An arginine on a surface loop marks one edge of this site on FtsY, the signal recognition particle receptor from Synergistales. Nearby lie a glycine-containing loop, some hydrophobic side chains and another patch of positive charge. Every structure and outcome here is computed by a predictive model rather than measured in an experiment.

The target: MSFFGKLKEKLGGVRCRWSANIMRLFGGAIDEDFWMDLEDVLIAGDVGLETTETLLDEMRAYHARCRCEGRELLRHFKSELIKRLDGIPRMGAPLQSGENGLSVILMVGVNGSGKTTTTGKLAWLYKESGKKVIVAAADTFRAAAIEQLQVWGEKSGIRVIAQKQGSDSAAVVFDAITAARSSKADVLIVDTAGRLQSKHNLMEELGKIYRVIEREVGKEHVESILVLDSVIGQNAFRQAEVFNEAARLTGVVLAKYDNTAKGGIVLSIADKLRLPIRYIGLGEAPEDLKLFDAEEFVEALFGEATPEN

The starting minibinder: SNYDEILAGLPLLDTEAQWKAVFRRAEDLAENTTDPAERDELNRAIQIVAVQRIDWEEEVAREELARQ

Co-folded model of the target and the binder:
Amino acid sequence: MSFFGKLKEKLGGVRCRWSANIMRLFGGAIDEDFWMDLEDVLIAGDVGLETTETLLDEMRAYHARCRCEGRELLRHFKSELIKRLDGIPRMGAPLQSGENGLSVILMVGVNGSGKTTTTGKLAWLYKESGKKVIVAAADTFRAAAIEQLQVWGEKSGIRVIAQKQGSDSAAVVFDAITAARSSKADVLIVDTAGRLQSKHNLMEELGKIYRVIEREVGKEHVESILVLDSVIGQNAFRQAEVFNEAARLTGVVLAKYDNTAKGGIVLSIADKLRLPIRYIGLGEAPEDLKLFDAEEFVEALFGEATPEN
Amino acid sequence: SNYDEILAGLPLLDTEAQWKAVFRRAEDLAENTTDPAERDELNRAIQIVAVQRIDWEEEVAREELARQ
């Protein structure tokens, strides 16, 4: 089932109020009230001020050139959103999967964002695609996180490398790389701590882990993936800012995307931070973690009002 | 609700010990609840607390610099 089809099925075909409000504006006159109202709705949807300004500048320029209204202007709006998303390298691209030796997927994110669950889902997806995957439980101070991954591993037949609660997370990662190499695994997924006690502590802990991974496998074989809960809007953007400063991110996973999430935060993270969205979580099952597709995402938000022939 | 109580208290926090206590409380409540909707709500609270603590630290650092 396609990304768009799964999103419609999960939501029951009902669009969120935010996207419906935007579509209503394009049904009316294109005057100065329209531009003011569009700005207000975009800001209310967590698009962010700078992104909103550049988007409106392009829309005004297009309108001045074509004098189009209604459906044609909305089509350009959707096209501009897709262009901004797809203009980011590796938008919607699959993660590395061991094509040139062991690939390491470093999972980062705040506790509560769905990081450990997403780790389990991703491991399952790798296994179902025929890859040999190992998971490292490197959130060493959170017994619940270690136990959650071990339950996933038992259910899915996936090996989980763990040490005692309180162990050095970099030591767990080193052990996991050693185990992955000796068993000729394709992919190692590392679930890290998500406690943002301070930016300094975050940088120190992640720095140790990065140094181990880069030394052992080289940076070209590493994906650094931030897991975000898309429902919390600007808080998710702020998380992306903090982690992007602290880590060499190669992409984002939007966990738990549903009808309460606002689409504007996706554009803000992608455009301002230049971070590709790799996967989007559309449900509880592992197969509901889908590669992000900008065209299908935008069509799900603002879909065609009139059926095609 | 526990979510509302946690968030209402954040503007009053002034020390690292207070922030740590709020984190611990939010995590304990999320772990102990049997209601999936409450757990989701508390997981969102945990994320909000995390970011606001970083913002608080940065504000404290700016205030210290300004006193020099």
């Amino acid at each position: 089932m396609s990304f768009f089809g799964k999103l419609k099925e999960k939501l029951g075909g009902v669009r969120c109020r935010w996207s419906a409000n935007i579509m209503r504006l394009f049904g009316g006159a294109i005057d100065e009230d329209f531009w003011m109202d569009l700005e207000d709705v975009l800001i209310a949807g967590d698009v962010g001020l700078e992104t909103t300004e550049t988007l409106l500048d392009e829309m005004r320029a297009y309108h001045a050139r074509c004098r189009c209204e209604g459906r044609e202007l909305l089509r350009h709006f959707k096209s501009e959103l897709i262009k901004r998303l797809d203009g980011i390298p590796r938008m919607g691209a699959p993660l590395q999967s061991g094509e040139n030796g062991l690939s390491v997927i470093l999972m980062v994110g705040v506790n509560g964002s769905g990081k450990t669950t997403t780790t389990g889902k991703l491991a399952w997806l790798y296994k179902e695609s025929g890859k040999k995957v190992i998971v490292a439980a490197a959130d060493t101070f959170r017994a619940a996180a270690i136990e959650q991954l071990q339950v996933w591993g038992e259910k899915s037949g996936i090996r989980v490398i763990a040490q005692k609660q309180g162990s050095d997370s970099a030591a767990v990662v080193f052990d996991a790389i050693t185990a992955a190499r000796s068993s000729k695994a394709d992919v190692l997924i590392v679930d890290t701590a998500g406690r943002l006690q301070s930016k300094h502590n975050l940088m120190e802990e992640l720095g140790k882990i990065y140094r181990v991974i880069e030394r052992e496998v080289g940076k070209e074989h590493v994906e650094s993936i931030l897991v975000l809960d898309s429902v919390i809007g600007q808080n998710a953007f702020r998380q992306a800012e903090v982690f992007n400063e602290a880590a060499r991110l190669t992409g984002v996973v939007l966990a738990k995307y549903d009808n309460t999430a606002k689409g504007g935060i996706v554009l803000s993270i992608a455009d301002k931070l230049r971070l590709p969205i790799r996967y989007i979580g559309l449900g509880e099952a592992p197969e509901d973690l889908k590669l992000f597709d900008a065209e299908e995402f935008v069509e799900a938000l603002f879909g065609e009002a009139t059926p095609e022939n | 609700s526990n979510y509302d109580e946690i968030l209402a208290g954040l503007p009053l926090l002034d020390t690292e010990a207070q922030w740590k206590a709020v984190f611990r409380r939010a995590e304990d409540l999320a772990e102990n609840t049997t209601d999936p909707a409450e757990r989701d709500e508390l997981n969102r609270a945990i994320q909000i607390v995390a970011v606001q603590r970083i913002d608080w630290e940065e504000e404290v650092a700016r205030e210290e610099l300004a006193r020099q």

The binder has 68 residues, so any number above 100 belongs to the target. It meets FtsY through its third helix, with help from its second. Each mutant is compared with the reference, the best design so far.

Q: Binder Glu27, on helix 2, hydrogen-bonds to target Asn111 and forms a salt bridge with that loop arginine, Arg195. Glu57, on helix 3, rests against Ser198. With Glu27→Lys + Glu57→Ser, would predicted binding get stronger?

A: No, it would weaken sharply, and the model cannot place the binder reliably. Lysine probably repels Arg195, though either swap could contribute.

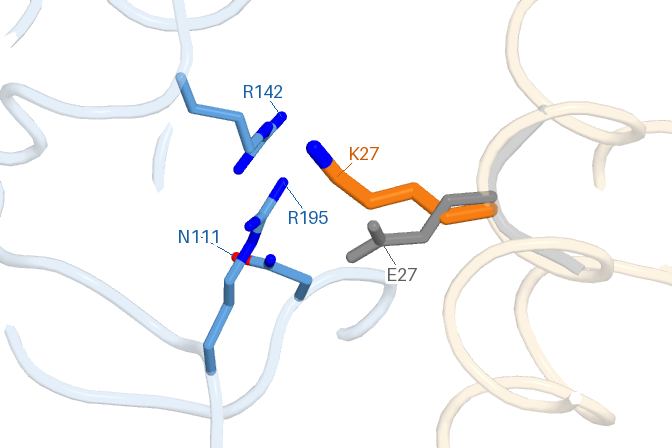
Glu27→Lys overlaid on the reference pose, with the old side chain gray, the new one orange, and target Asn111, Arg142 and Arg195 blue. The close-ups each come from a single predicted structure, whose polar contacts are dashed; the text counts only contacts that most of the models share.

Q: Val51, on helix 3, sits against Asn235 and Arg238, while Glu27 pairs with Arg195. Does modelled binding survive Glu27→Tyr + Val51→Tyr intact?

A: No, it weakens greatly, leaving no trustworthy pose. Lost charge pairing and crowding against the target helix are both plausible causes.

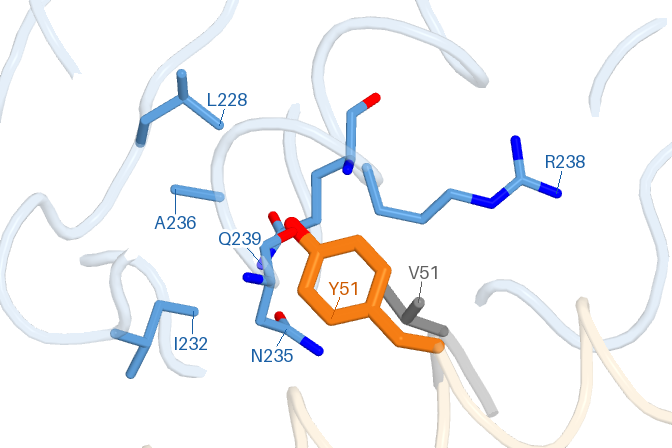
Val51→Tyr overlaid on the reference pose, near target Ile232, Asn235, Arg238 and Gln239.

Q: Ile48, on helix 3, only grazes Asn235. How should Ile48→Ala rank in predicted binding?

A: Below the reference, with an uncertain pose. So faint a contact hardly explains the loss; perhaps isoleucine's bulk supports its neighbours.

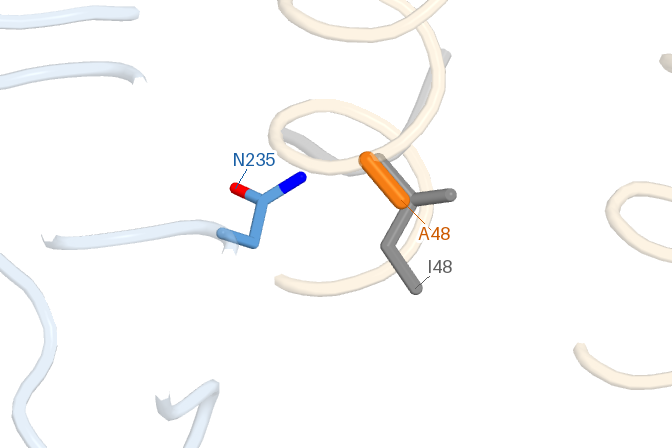
Ile48→Ala beside target Asn235.

Q: Phe23, on helix 2, brushes Leu196, and Asp55, on helix 3, forms a salt bridge with Arg238. Is Phe23→Leu + Asp55→Trp expected to be affinity-enhancing, affinity-reducing or neutral?

A: Affinity-reducing, in the prediction. No dependable pose emerges. Tryptophan cannot replace aspartate's charge, a likely cost, but neither swap is tested alone.

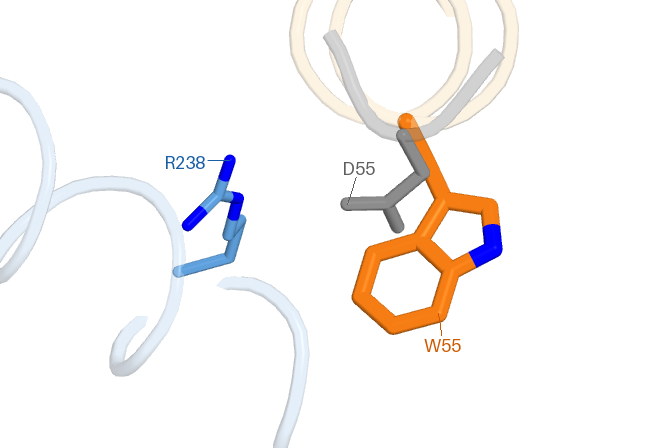
Asp55→Trp beside target Arg238.

Q: Arg53, on helix 3, leans on Gln197 and hydrogen-bonds to its backbone, while Glu27 engages Asn111 and Arg195. Does Glu27→Val + Arg53→Lys impair predicted binding?

A: Yes, severely, and the binder's placement is unclear. Every mutant lacking Glu27 has fallen far, suggesting that its carboxylate matters, although each carries another swap.

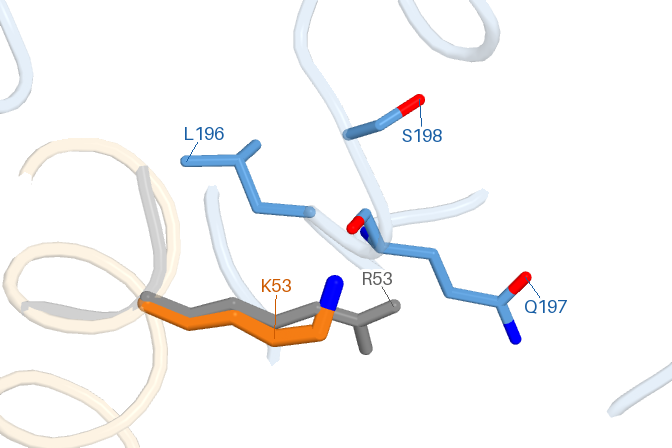
Arg53→Lys overlaid on the reference pose, near target Leu196, Gln197 and Ser198.

Q: Glu58, on helix 3, forms salt bridges with Lys199 and Arg238, and Ile48 skims Asn235. Is Ile48→His + Glu58→Ser predicted to bind more strongly?

A: No, it appears to bind more weakly, without a settled pose. Short, neutral serine presumably forfeits the salt bridges, and losing isoleucine may add to the cost.

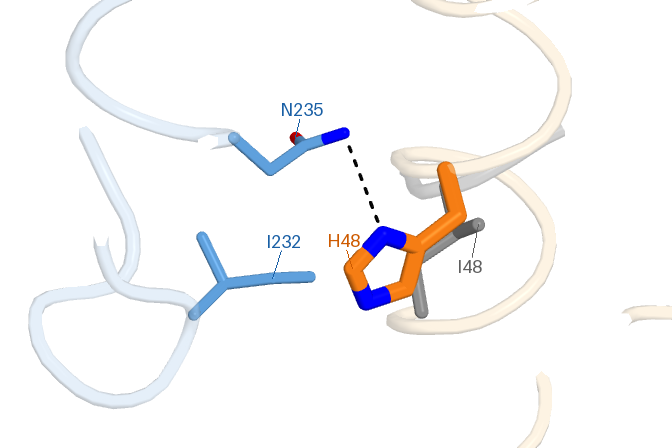
Ile48→His near target Ile232 and Asn235.

Q: Arg24, on helix 2, has no consistent contact with the target. If the binder carried Arg24→Asp, would computed binding get stronger?

A: Yes, it would, and this mutant becomes the reference. Asp24 makes no steady contact here either, so contacts don't explain the gain. A negative charge may simply suit the region around Arg195 better.

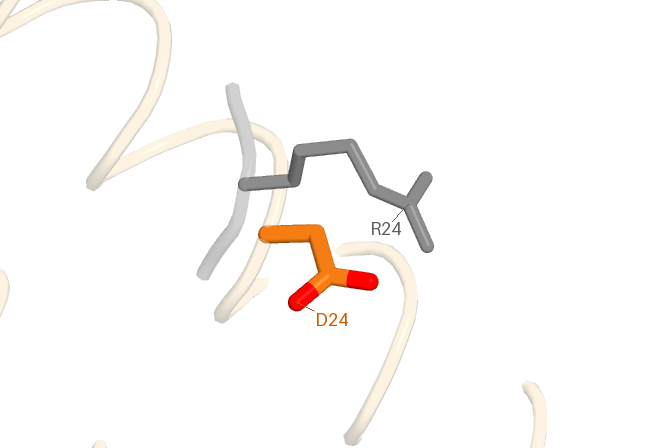
Arg24→Asp, with no target residue close enough to draw.

Q: Arg53 lies against Gln197 and bonds to its backbone. Does predicted binding survive Arg53→Asn intact?

A: Yes, and it improves, so Asn53 joins Asp24 in the reference. Asparagine keeps the backbone hydrogen bond while giving up the packing. Elsewhere, Glu31 meets Ala144, Ala50 meets Val110, and Lys20 approaches the like-charged Arg195. Arg44 loses a salt bridge to Asp229, and Ile54 leaves Lys199. A compact, neutral side chain may fit this loop more comfortably.

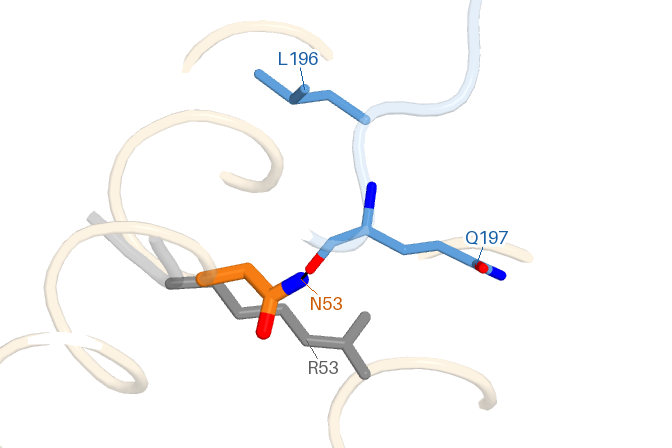
Arg53→Asn beside target Leu196 and Gln197.

Q: Ala50, on helix 3, nestles against Val110 and Leu196, while Glu58 pairs with Lys199 and Arg238. Where should Ala50→Arg + Glu58→Tyr rank in modelled binding?

A: Far below the reference, with no reliable pose. Arginine probably overfills alanine's space, and tyrosine removes a paired charge. Either could be responsible.

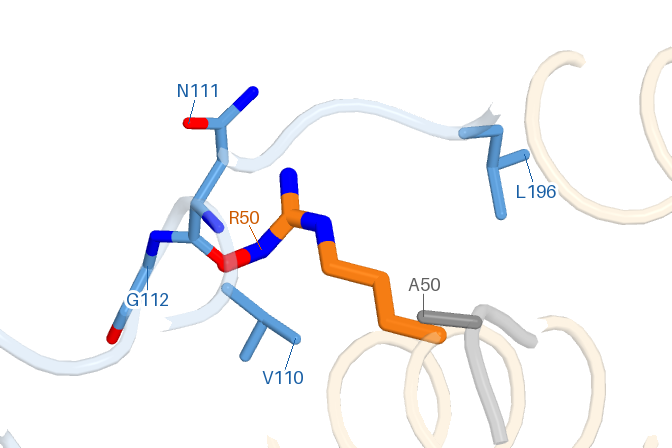
Ala50→Arg among target Val110, Asn111, Gly112 and Leu196.

Q: Glu31, on helix 2, touches Ala144. Is Glu31→Ala predicted to enhance affinity, reduce it or be neutral?

A: About neutral, so the reference keeps Glu31. Alanine has no lasting target contact, which suggests that touching Ala144 contributes little.

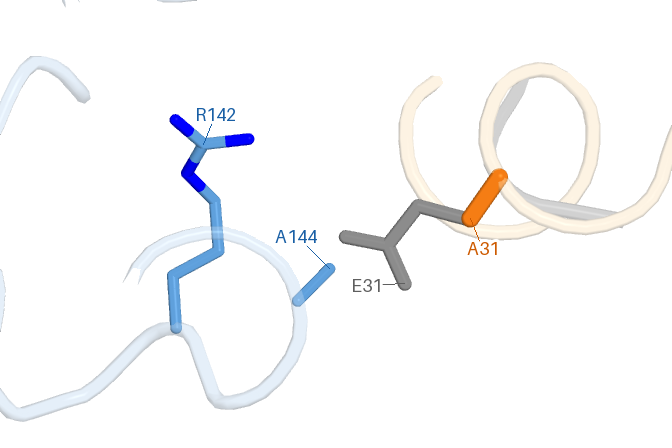
Glu31→Ala near target Arg142 and Ala144.

Q: Asn43, on helix 3, rests on Gly112, and Ile48 just reaches Asn235. Does Asn43→Trp + Ile48→Ser impair computed binding?

A: Yes, heavily. Trp43 contacts Asn111 as well as Gly112, and Ser48 still grazes Asn235. Arg44 trades Ile232 for a salt bridge with Asp229, Phe23 shifts from Arg195 to Gln197, and Glu31 leaves Ala144. Added bulk at 43 or lost bulk at 48 may unsettle the fit.

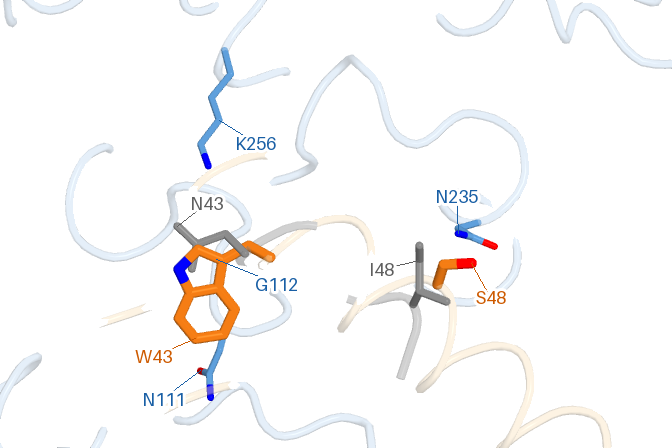
Asn43→Trp + Ile48→Ser with target Asn111, Gly112, Asn235 and Lys256.

Q: In the current reference, Asp24 forms a salt bridge with Arg195. Is Asp24→Asn predicted to bind more strongly?

A: No, it appears to bind more weakly. Asn24 offers Arg195 only a hydrogen bond, and among other shifts, Ile54 moves from Ser198 to Lys199. Aspartate has now outranked both a positive residue and its own neutral lookalike, pointing to charge as the useful property.

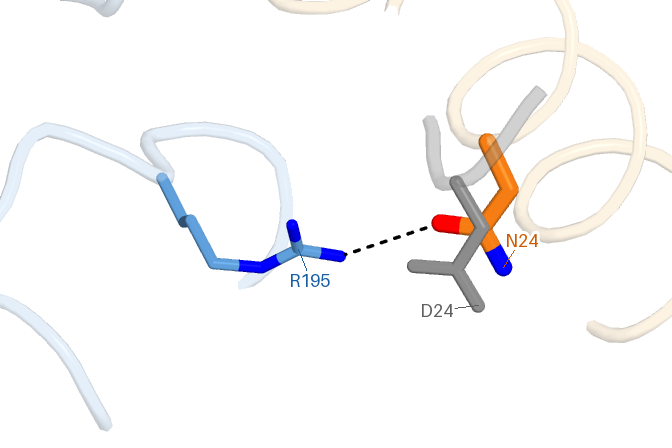
Asp24→Asn beside target Arg195.

Q: Glu58 still bridges Lys199 and Arg238. With Glu58→Tyr alone, would predicted binding get stronger?

A: No, it would weaken dramatically. Tyrosine lies against Arg238, but the salt bridges vanish. Arg44 also leaves Ile232, and Gln47 loses its backbone hydrogen bond to Asn235. Packing seems a poor substitute for charge here. This swap could account for the earlier Ala50→Arg + Glu58→Tyr result, leaving Arg50's own effect unknown.

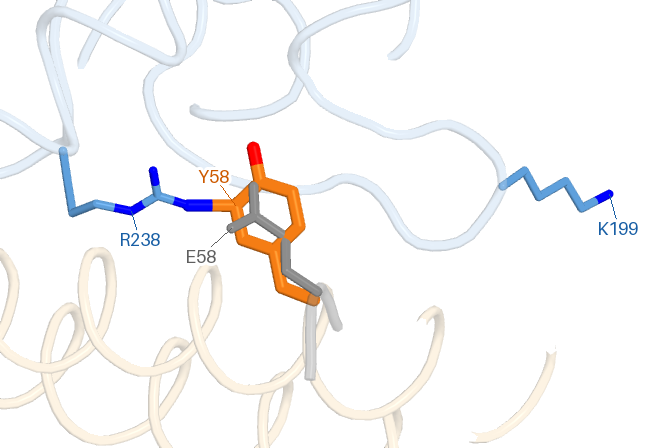
Glu58→Tyr beside target Lys199 and Arg238.

Q: Ile48 makes only glancing contact with Asn235. Does modelled binding survive Ile48→Leu intact?

A: No, it weakens. Yet leucine sits more fully against Asn235, Phe23 gains Leu196 and Gln197, and Asn53 settles onto Gln197, while Glu31 loses Ala144 and Ile54 loses Ser198. Since alanine also falls short, isoleucine's particular branched shape may matter more than added contact.

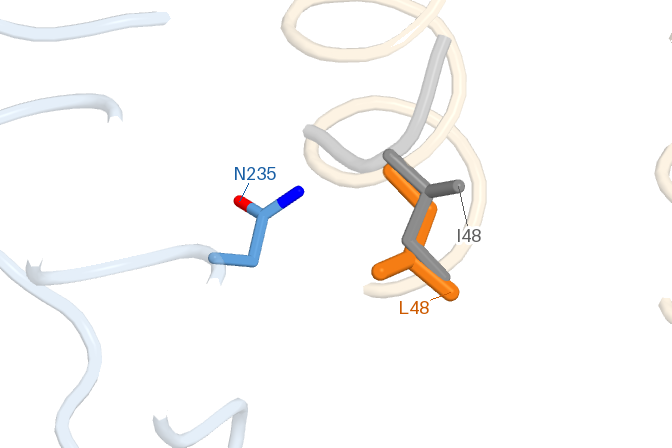
Ile48→Leu beside target Asn235.

Q: Phe23 now lies against Arg195, and Glu57 against Ser198. How should Phe23→Gln + Glu57→Gln rank in predicted binding?

A: Above the reference, and both swaps are kept. Each glutamine preserves the old packing and hydrogen-bonds to the target backbone, Gln23 at Leu196 and Gln57 at Gln197. Glu27 gains packing against Arg195, while Gln47 and Ala50 leave Val110. Amides seem to suit this loop's exposed backbone, though the credit cannot be divided between them.

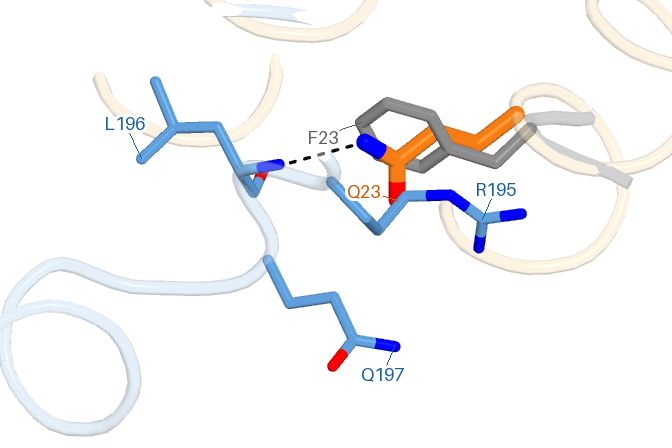
Phe23→Gln beside target Arg195, Leu196 and Gln197.

The best design overall carries Phe23→Gln + Arg24→Asp + Arg53→Asn + Glu57→Gln. It is predicted to bind far better than the start, with a confidently modelled interface.

Its sequence: SNYDEILAGLPLLDTEAQWKAVQDRAEDLAENTTDPAERDELNRAIQIVAVQNIDWQEEVAREELARQ

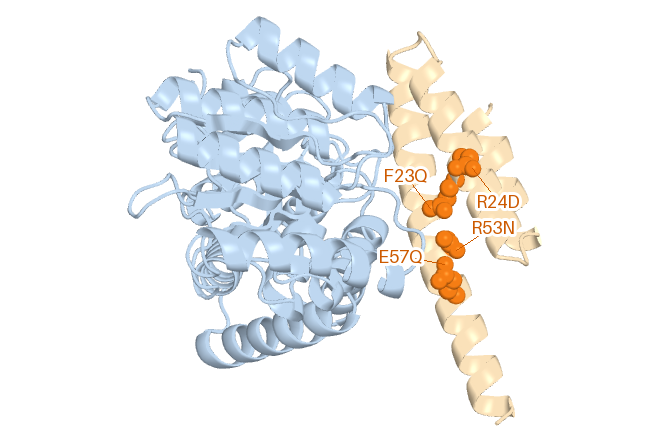
The final complex, with the target pale blue, the binder pale orange and the side chains that differ from the start as orange spheres.

So what does FtsY want from a binder? The predictions favor acidic side chains facing its positive patches: Asp24 and Glu27 at Arg195, Asp55 at Arg238, and Glu58 between Lys199 and Arg238. Single swaps support this at 24 and 58, while the evidence at 27 and 55 comes from paired swaps. Glu31 reaches Arg142 in the final model, but looked dispensable earlier.

Along the backbone of target Leu196 and Gln197, they favor neutral amides at 23, 53 and 57. In the middle, the modelled interface rests on hydrophobic Ala50, Val51 and Ile54, with isoleucine preferred at 48, where it ends up against Ile232. Gln47, never swapped, hydrogen-bonds to Gly112, Asp229 and Gln239.

The predictions argue against removing the acids that face Arg195 and Arg238, against replacing Ile48 even with leucine, and, more tentatively, against bulky side chains at 43, 50 and 51.